# A minibinder for a response regulatory domain

The target is a response regulatory domain-containing protein from Alphaproteobacteria.

Target sequence: MQVLIVESSPEIGRLWQRHLERQGMSVSLVAGQDEALQKLQTTAPDLIVLDLVLGDGSAFAIADYANYRHPDTRVIFTTNSSFFSDGSIFQHVANACAFLPKEVDPEDLTAMVEHYGKAAS

Starting binder sequence: MSKLAKFLKKILKETEGKDTPRAKMYKFLVKKLLKLVEKAPKSKDLEKSIKDIRDLGKVIVNYPGIDKKIAKKYEKLVDEYVKKLEKLAKQ

Computed backbone of the complex, before any changes:
């Protein structure tokens, strides 16, 4: 299973990467939109873990490109914000399969990635 | 009514007839921000309201294809409103 993590916090991103790699996943970690789009030009991940609030660029631009380029790739959004907790965002992002708080237990994140990554394959 | 709320209502009025998927998502984000702004002065947790307003403002400012002048106006009005809320939180 190939996973792309788009996360501007190196501490959070490396923590998630280690947990996913312990489960045998191939993980790429990038910090923002430009790096994510470059990676998506050459790689078709099974799943993207995508920070909703990026310091550089737009999570929606990344999700749109992934949907266009890699229609089987699924997206898990992560955020510290509660303004999407009612689930209404899923009506507007076709490749989104979950929203998680950034405080999510890394083992719970791993389980969600395994679940939705199998559905993509 | 705050300057930010007036601006958001103006944006919603100007986009009312636009129904592409990208325009629908934009309007959805603006409606969410407007609700946050209207509820914030009476919120039990002003620090959380400030964080949500700041974060959603950043999402909108970076929205694909947004006009640069409009994005700058969002930044200015959100910053001014957040400063008002921060003063309220210190009382």
């Amino acid at each position: 299973m190939q996973v792309l993590i788009v996360e501007s916090s190196p501490e959070i991103g490396r923590l998630w990467q280690r947990h996913l790699e312990r489960q045998g996943m191939s993980v790429s970690l990038v910090a923002g939109q430009d790096e994510a789009l470059q990676k998506l030009q050459t790689t078709a991940p099974d799943l993207i873990v995508l920070d909703l609030v990026l310091g550089d660029g737009s999570a929606f631009a990344i999700a749109d490109y992934a949907n266009y380029r890699h229609p089987d790739t699924r997206v898990i959004f992560t955020t510290n914000s509660s303004f999407f907790s009612d689930g209404s965002i899923f009506q507007h992002v076709a490749n989104a399969c979950a929203f998680l708080p950034k405080e999510v237990d890394p083992e719970d994140l791993t389980a969600m990635v395994e679940h939705y990554g199998k559905a993509a394959s | 009514m705050s300057k930010l709320a007036k601006f958001l209502k103006k944006i919603l009025k100007e986009t009312e007839g636009k129904d592409t998927p990208r325009a629908k998502m934009y309007k959805f984000l603006v409606k969410k921000l407007l609700k946050l702004v209207e509820k914030a002065p009476k919120s039990k947790d002003l620090e959380k309201s400030i964080k949500d307003i700041r974060d959603l403002g950043k999402v909108i400012v970076n929205y694909p294809g947004i006009d640069k002048k409009i994005a700058k106006k969002y930044e200015k009005l959100v910053d001014e409103y957040v400063k008002k809320l921060e003063k309220l939180a210190k009382q």

All structures and binding outcomes described here are computed predictions, untested by experiment.

1. V59I leaves predicted binding about the same. On binder helix 3, valine lies against target V53 and F60, and the larger isoleucine also reaches target L52 and F83. This hydrophobic patch seems to accept an extra methyl group without rewarding it, and the starting design remains the parent sequence.

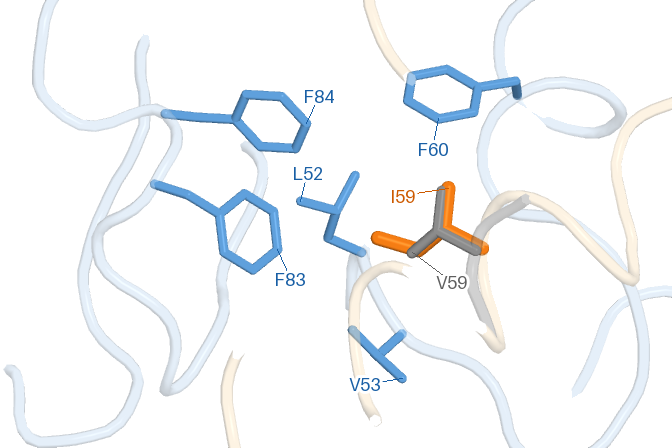
V59I beside target L52, V53, F60 and F83, with the old side chain gray, the new one orange and target residues blue. Throughout, dashed lines are the polar contacts of just the one model drawn; the description keeps to bonds found in a majority of the models.

2. D55L/K58T/V59R ranks far lower. All three original residues touch target V53, and binder D55 hydrogen-bonds to target S81. The variant cannot be placed reliably on the target. A charge at binder position 59, facing a nonpolar patch, is a plausible cause, but its effect is not isolated.

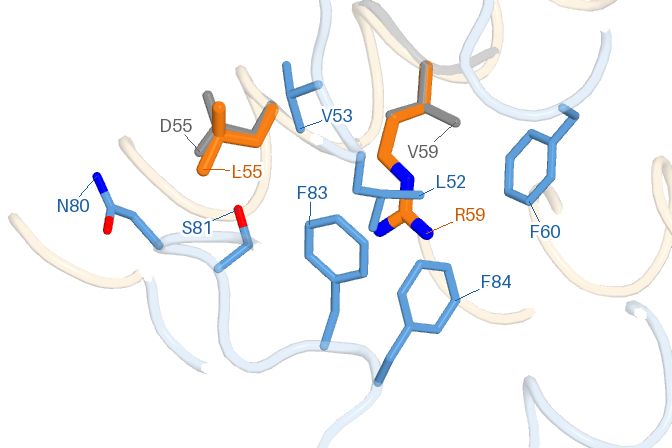
V59R and D55L laid onto the earlier design's pose, near target V53, F60 and S81.

3. K69E is predicted to be neutral and is not retained. Neither lysine nor glutamate at this helix 4 position makes lasting contact with the target, which probably explains why reversing the charge matters so little.

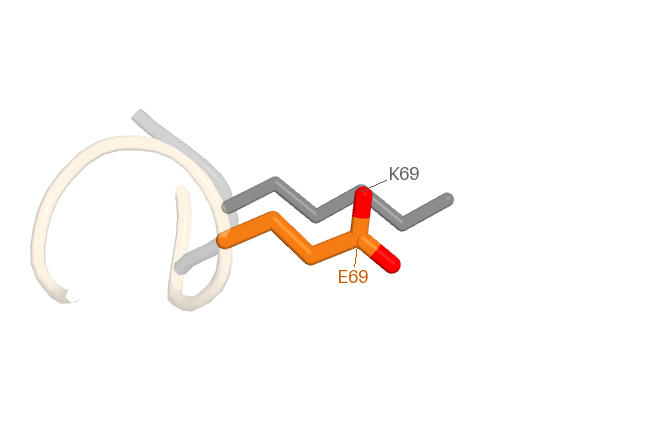
K69E, with no target residue near enough to draw.

4. With F28T/L29Y/N62T, predicted binding is much weaker. In the parent sequence, F28 on helix 2 nestles among target F84, S88, I89 and H92, L29 meets target F84, and N62 hydrogen-bonds to the backbone of target G57. No dependable bound structure emerges for the variant, so loss of the F28 ring is only one candidate explanation.

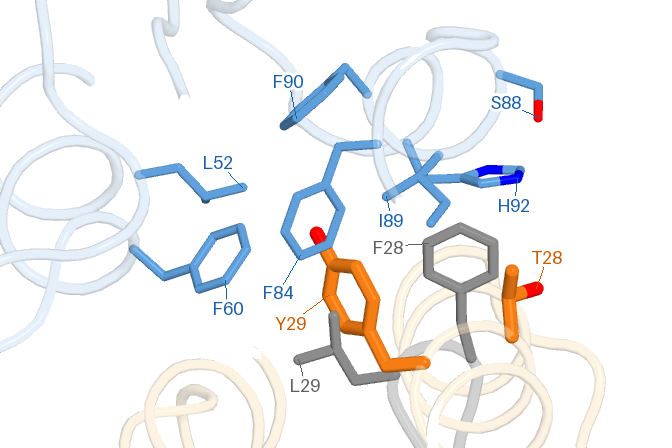
L29Y and F28T with target F60, F84, I89 and H92.

5. K32I/V59I/Y63F ranks about level with the parent sequence, which stays in place. Binder position 32 trades a salt bridge to target D86 for nonpolar contact with target F83 and F84. Binder I59 again extends its reach, and neither ring at position 63 steadily engages the target. The salt bridge appears replaceable in this combination.

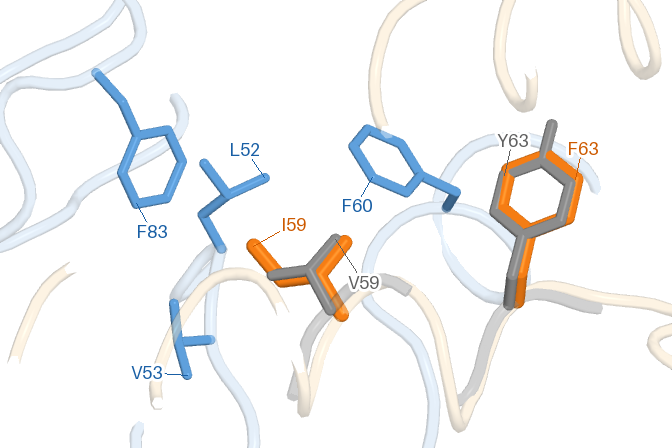
V59I and Y63F with target L52, V53, F60 and F83.

6. R22M/M25L/D52E has higher predicted affinity and becomes the parent sequence. Binder M22 rests against target D64, where arginine formed a salt bridge. Binder L25 keeps target F60 and H92 but exchanges I89 for V93. Like the aspartate before it, binder E52 hydrogen-bonds to the side chain and backbone of target S82 and touches F83. Binder L29 also gains target F60. Improved nonpolar fit may contribute, though no single replacement can be credited.

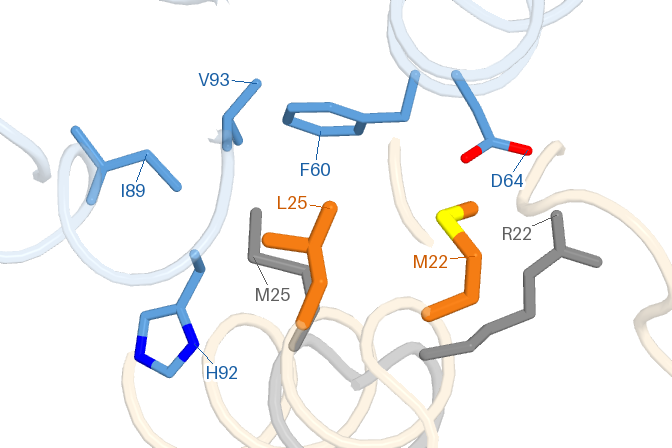
M25L and R22M with target F60, D64, H92 and V93.

7. L25F/L36D/K51M is expected to hurt considerably. Binder F25 reaches target F84 instead of V93, D36 gives up leucine's contact with target F83, and M51 settles against target N80. Nearby, binder F28 loses target I89 and binder L29 loses target F60. Crowding by the new ring and a charge in place of leucine could both unsettle helix 2.

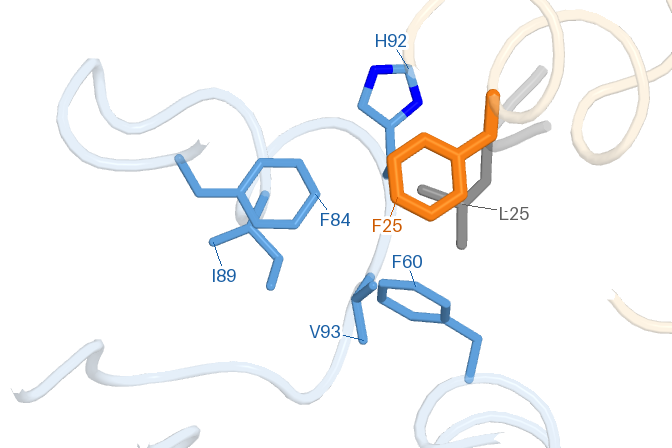
L25F with target F60, F84, H92 and V93.

8. Predicted affinity is far lower for F28L/E52I/V59F, and its position on the target is uncertain. The variant shrinks the side chain facing target F84 and H92, removes the carboxylate that binds target S82, and adds bulk opposite target V53 and F60. Any of these could be responsible.

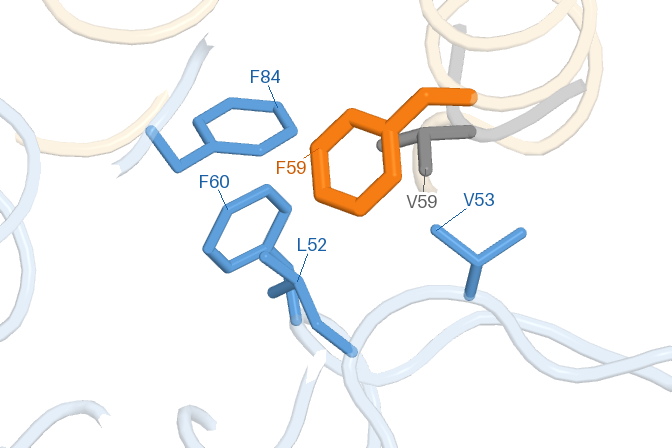
V59F with target L52, V53, F60 and F84.

9. D55Y is predicted to be deleterious. Aspartate touches target V53 and hydrogen-bonds to S81. Tyrosine spreads over target L52, V53, S81 and F83 and hydrogen-bonds to T79 and the N80 backbone, while binder V59 shifts from target V53 to L52. The broader contact does not explain the decline, although accommodating so large a ring may carry a cost.

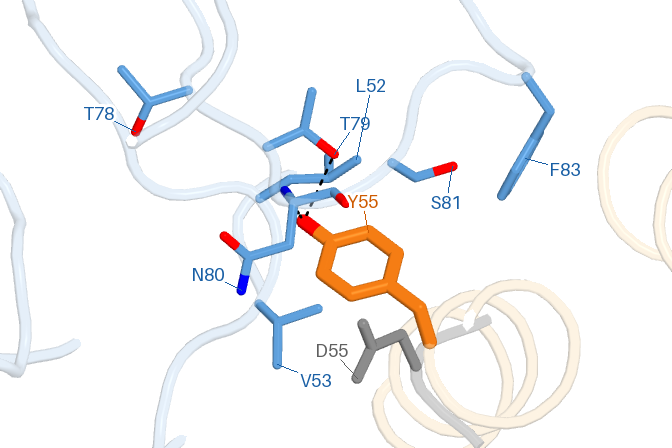
D55Y with target V53, T79, N80 and S81.

10. K32E/L36M/K90N makes little difference to predicted affinity and is not carried forward. Binder E32 loses the salt bridge to target D86, M36 preserves leucine's contact with target F83, and position 90 stays out of the interface. Again the bridge looks dispensable, and methionine seems an adequate nonpolar substitute.

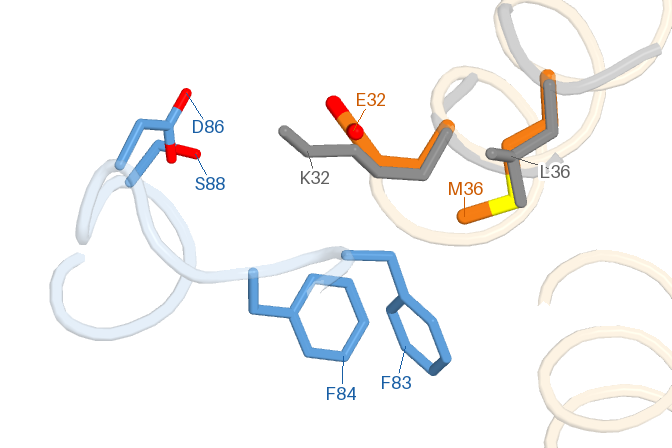
K32E and L36M with target F83, F84 and D86.

11. For N62Q, predicted binding is weaker. Both amides lie against target G57, so the contacts offer no clear explanation. The shorter asparagine may simply fit better against a glycine, where the exposed surface is all backbone.

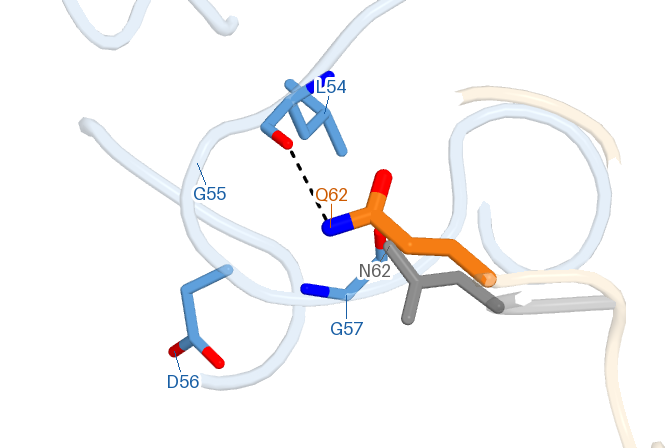
N62Q with target L54, G55, D56 and G57.

12. Y63V ranks far below the parent sequence. This binder loop tyrosine now leans on target F60, whereas valine only grazes target S58. Binder N62 gains a backbone hydrogen bond to target S58, but binder M22, L25 and P64 lose target D64, V93 and S58, respectively. The ring plausibly both covers F60 and helps seat the surrounding interface.

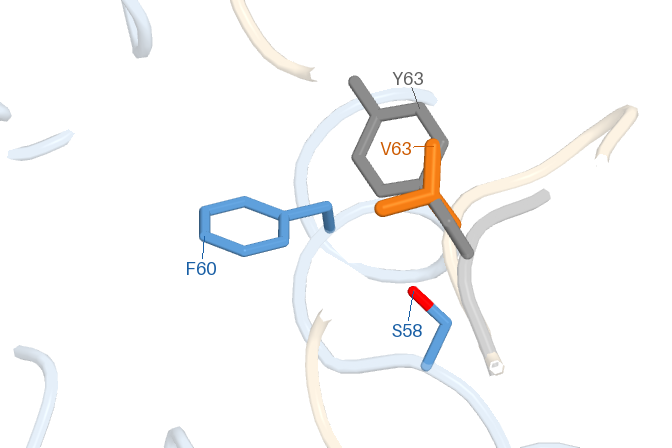
Y63V with target S58 and F60.

13. L25K/D55N/L56Y is predicted to be strongly deleterious, and no trustworthy model of the complex results. Lysine replaces a leucine that meets target F60, H92 and V93, the partner of target S81 loses its charge, and a larger side chain faces target F83. Their separate effects cannot be distinguished here.

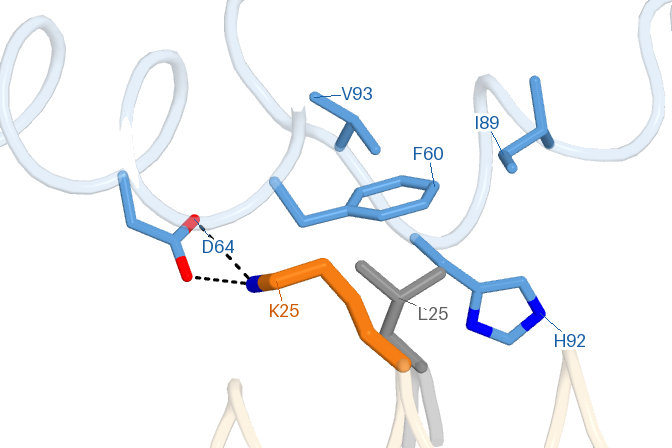
L25K with target F60, D64, H92 and V93.

14. L25R gives stronger predicted binding and is adopted into the parent sequence. Arginine loses leucine's contact with target V93 but still lies along F60 and H92, adding a salt bridge to target D64 and a hydrogen bond to the H92 backbone. Binder M22 no longer touches D64. Arginine's aliphatic stem and flat, charged tip appear to suit a site where aromatic rings adjoin an acid.

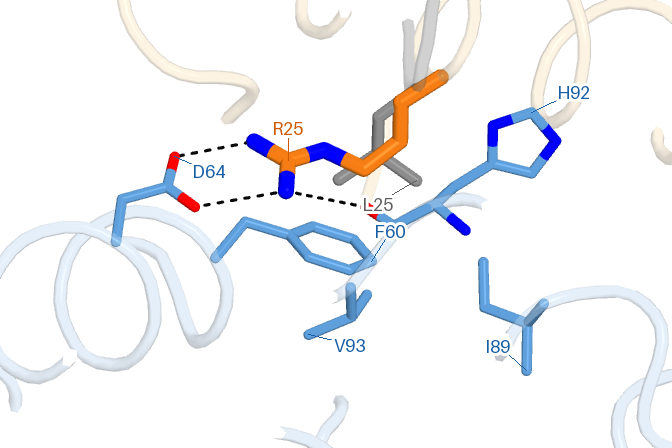
L25R with target F60, D64, H92 and V93.

15. R25K/F28Y/K58R lowers predicted affinity sharply. Binder K25 keeps arginine's partners, and Y28 adds hydrogen bonds to target S88 and the I89 backbone. Binder R58, however, only brushes target V53, and binder Y63 loses target F60. The new hydrogen bonds evidently fail to offset the cost of the combination.

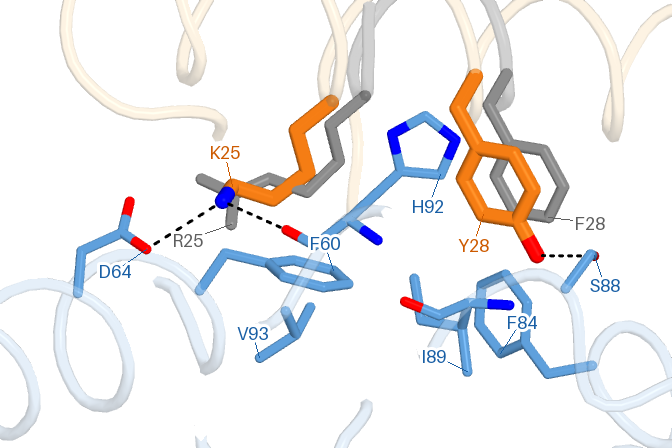
F28Y and R25K with target D64, S88, I89 and H92.

16. L36F/K48T/E52I is expected to hurt. Binder position 36 loses target F83, and the hydrogen bonds from binder K48 and E52 to target S82 disappear, although I52 still touches F83. Leaving the serine without these polar partners is a likely cost, but the change at position 36 may also matter.

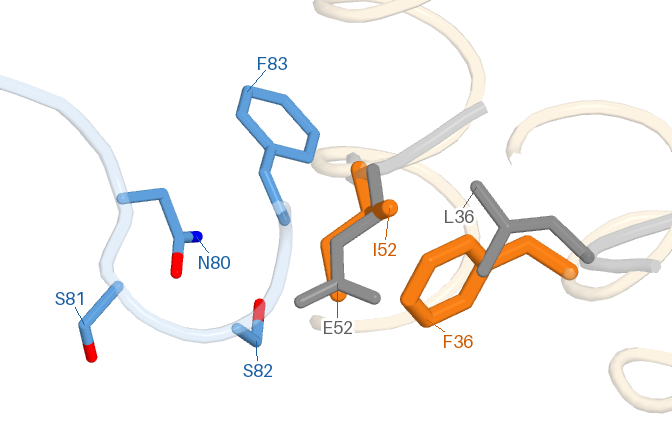
E52I and L36F with target S81, S82 and F83.

17. L29F/K58D/N62Q ranks lower. Binder F29 adds target I89 to its contacts with F60 and F84, but D58 scarcely reaches target V53, Q62 lacks asparagine's hydrogen bond to the target G57 backbone, and Y63 loses target F60. Since N62Q alone is unfavorable in variant 11, it probably contributes here.

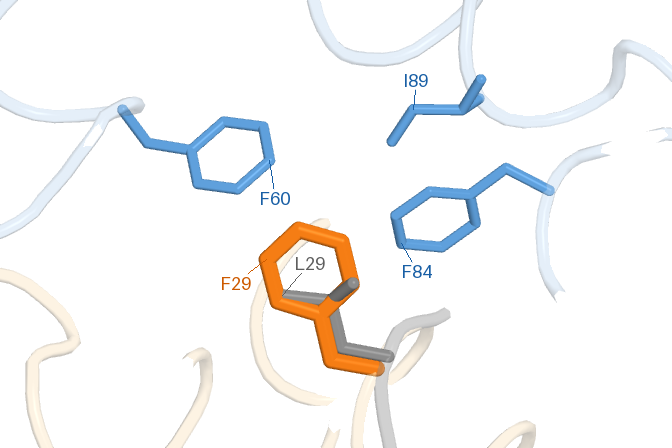
L29F with target F60, F84 and I89.

18. With R25K alone, predicted binding is much weaker. Lysine retains contact with target F60 and H92, the D64 salt bridge and the H92 backbone hydrogen bond, so the partners alone do not account for the drop. A planar guanidinium may engage them with better geometry than an ammonium group. This replacement could suffice to explain variant 15.

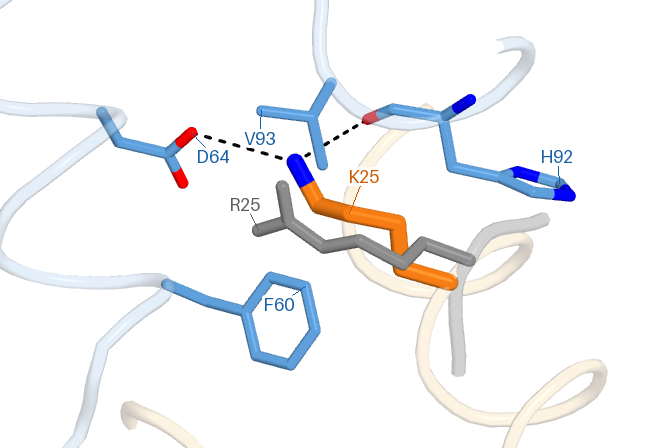
R25K with target F60, D64, H92 and V93.

The best design is variant 14, which carries R22M/M25R/D52E relative to the start. It ranks far higher than the starting design, and its interface is predicted with confidence.

Final binder sequence: MSKLAKFLKKILKETEGKDTPMAKRYKFLVKKLLKLVEKAPKSKDLEKSIKEIRDLGKVIVNYPGIDKKIAKKYEKLVDEYVKKLEKLAKQ

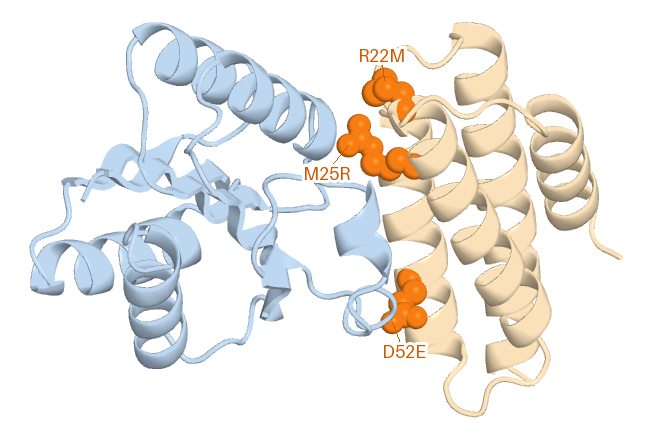
The final complex, with the target pale blue, the binder pale orange and the side chains of R22M/M25R/D52E as orange spheres.

The predictions favor a binder that covers the target's hydrophobic surface around V53, F60, F83 and F84 and supplies polar partners at its edges. On binder helix 2, position 25 does best with arginine, which links target F60, D64 and H92. Binder F28, L29 and L36 provide nonpolar cover, joined by L56 and a compact, branched residue at 59 on helix 3 and an aromatic ring at loop position 63. At the edges, binder K48 and E52 hydrogen-bond to target S82, D55 and K58 meet target V53, and the short amide of N62 fits target G57. Preferences at binder positions 25, 55, 59, 62 and 63 draw on single replacements, while the rest are inferred from combinations. Binder positions 32, 69 and 90 appear tolerant.

The models disfavor lysine at binder position 25, tyrosine at 55, glutamine at 62 and valine at 63. Combinations that replace binder F28, put arginine or phenylalanine at 59, or remove the acid at 52 also rank lower. Neither matching a charge nor adding contacts is enough to ensure stronger predicted binding, which appears to depend on the shape of each side chain as well.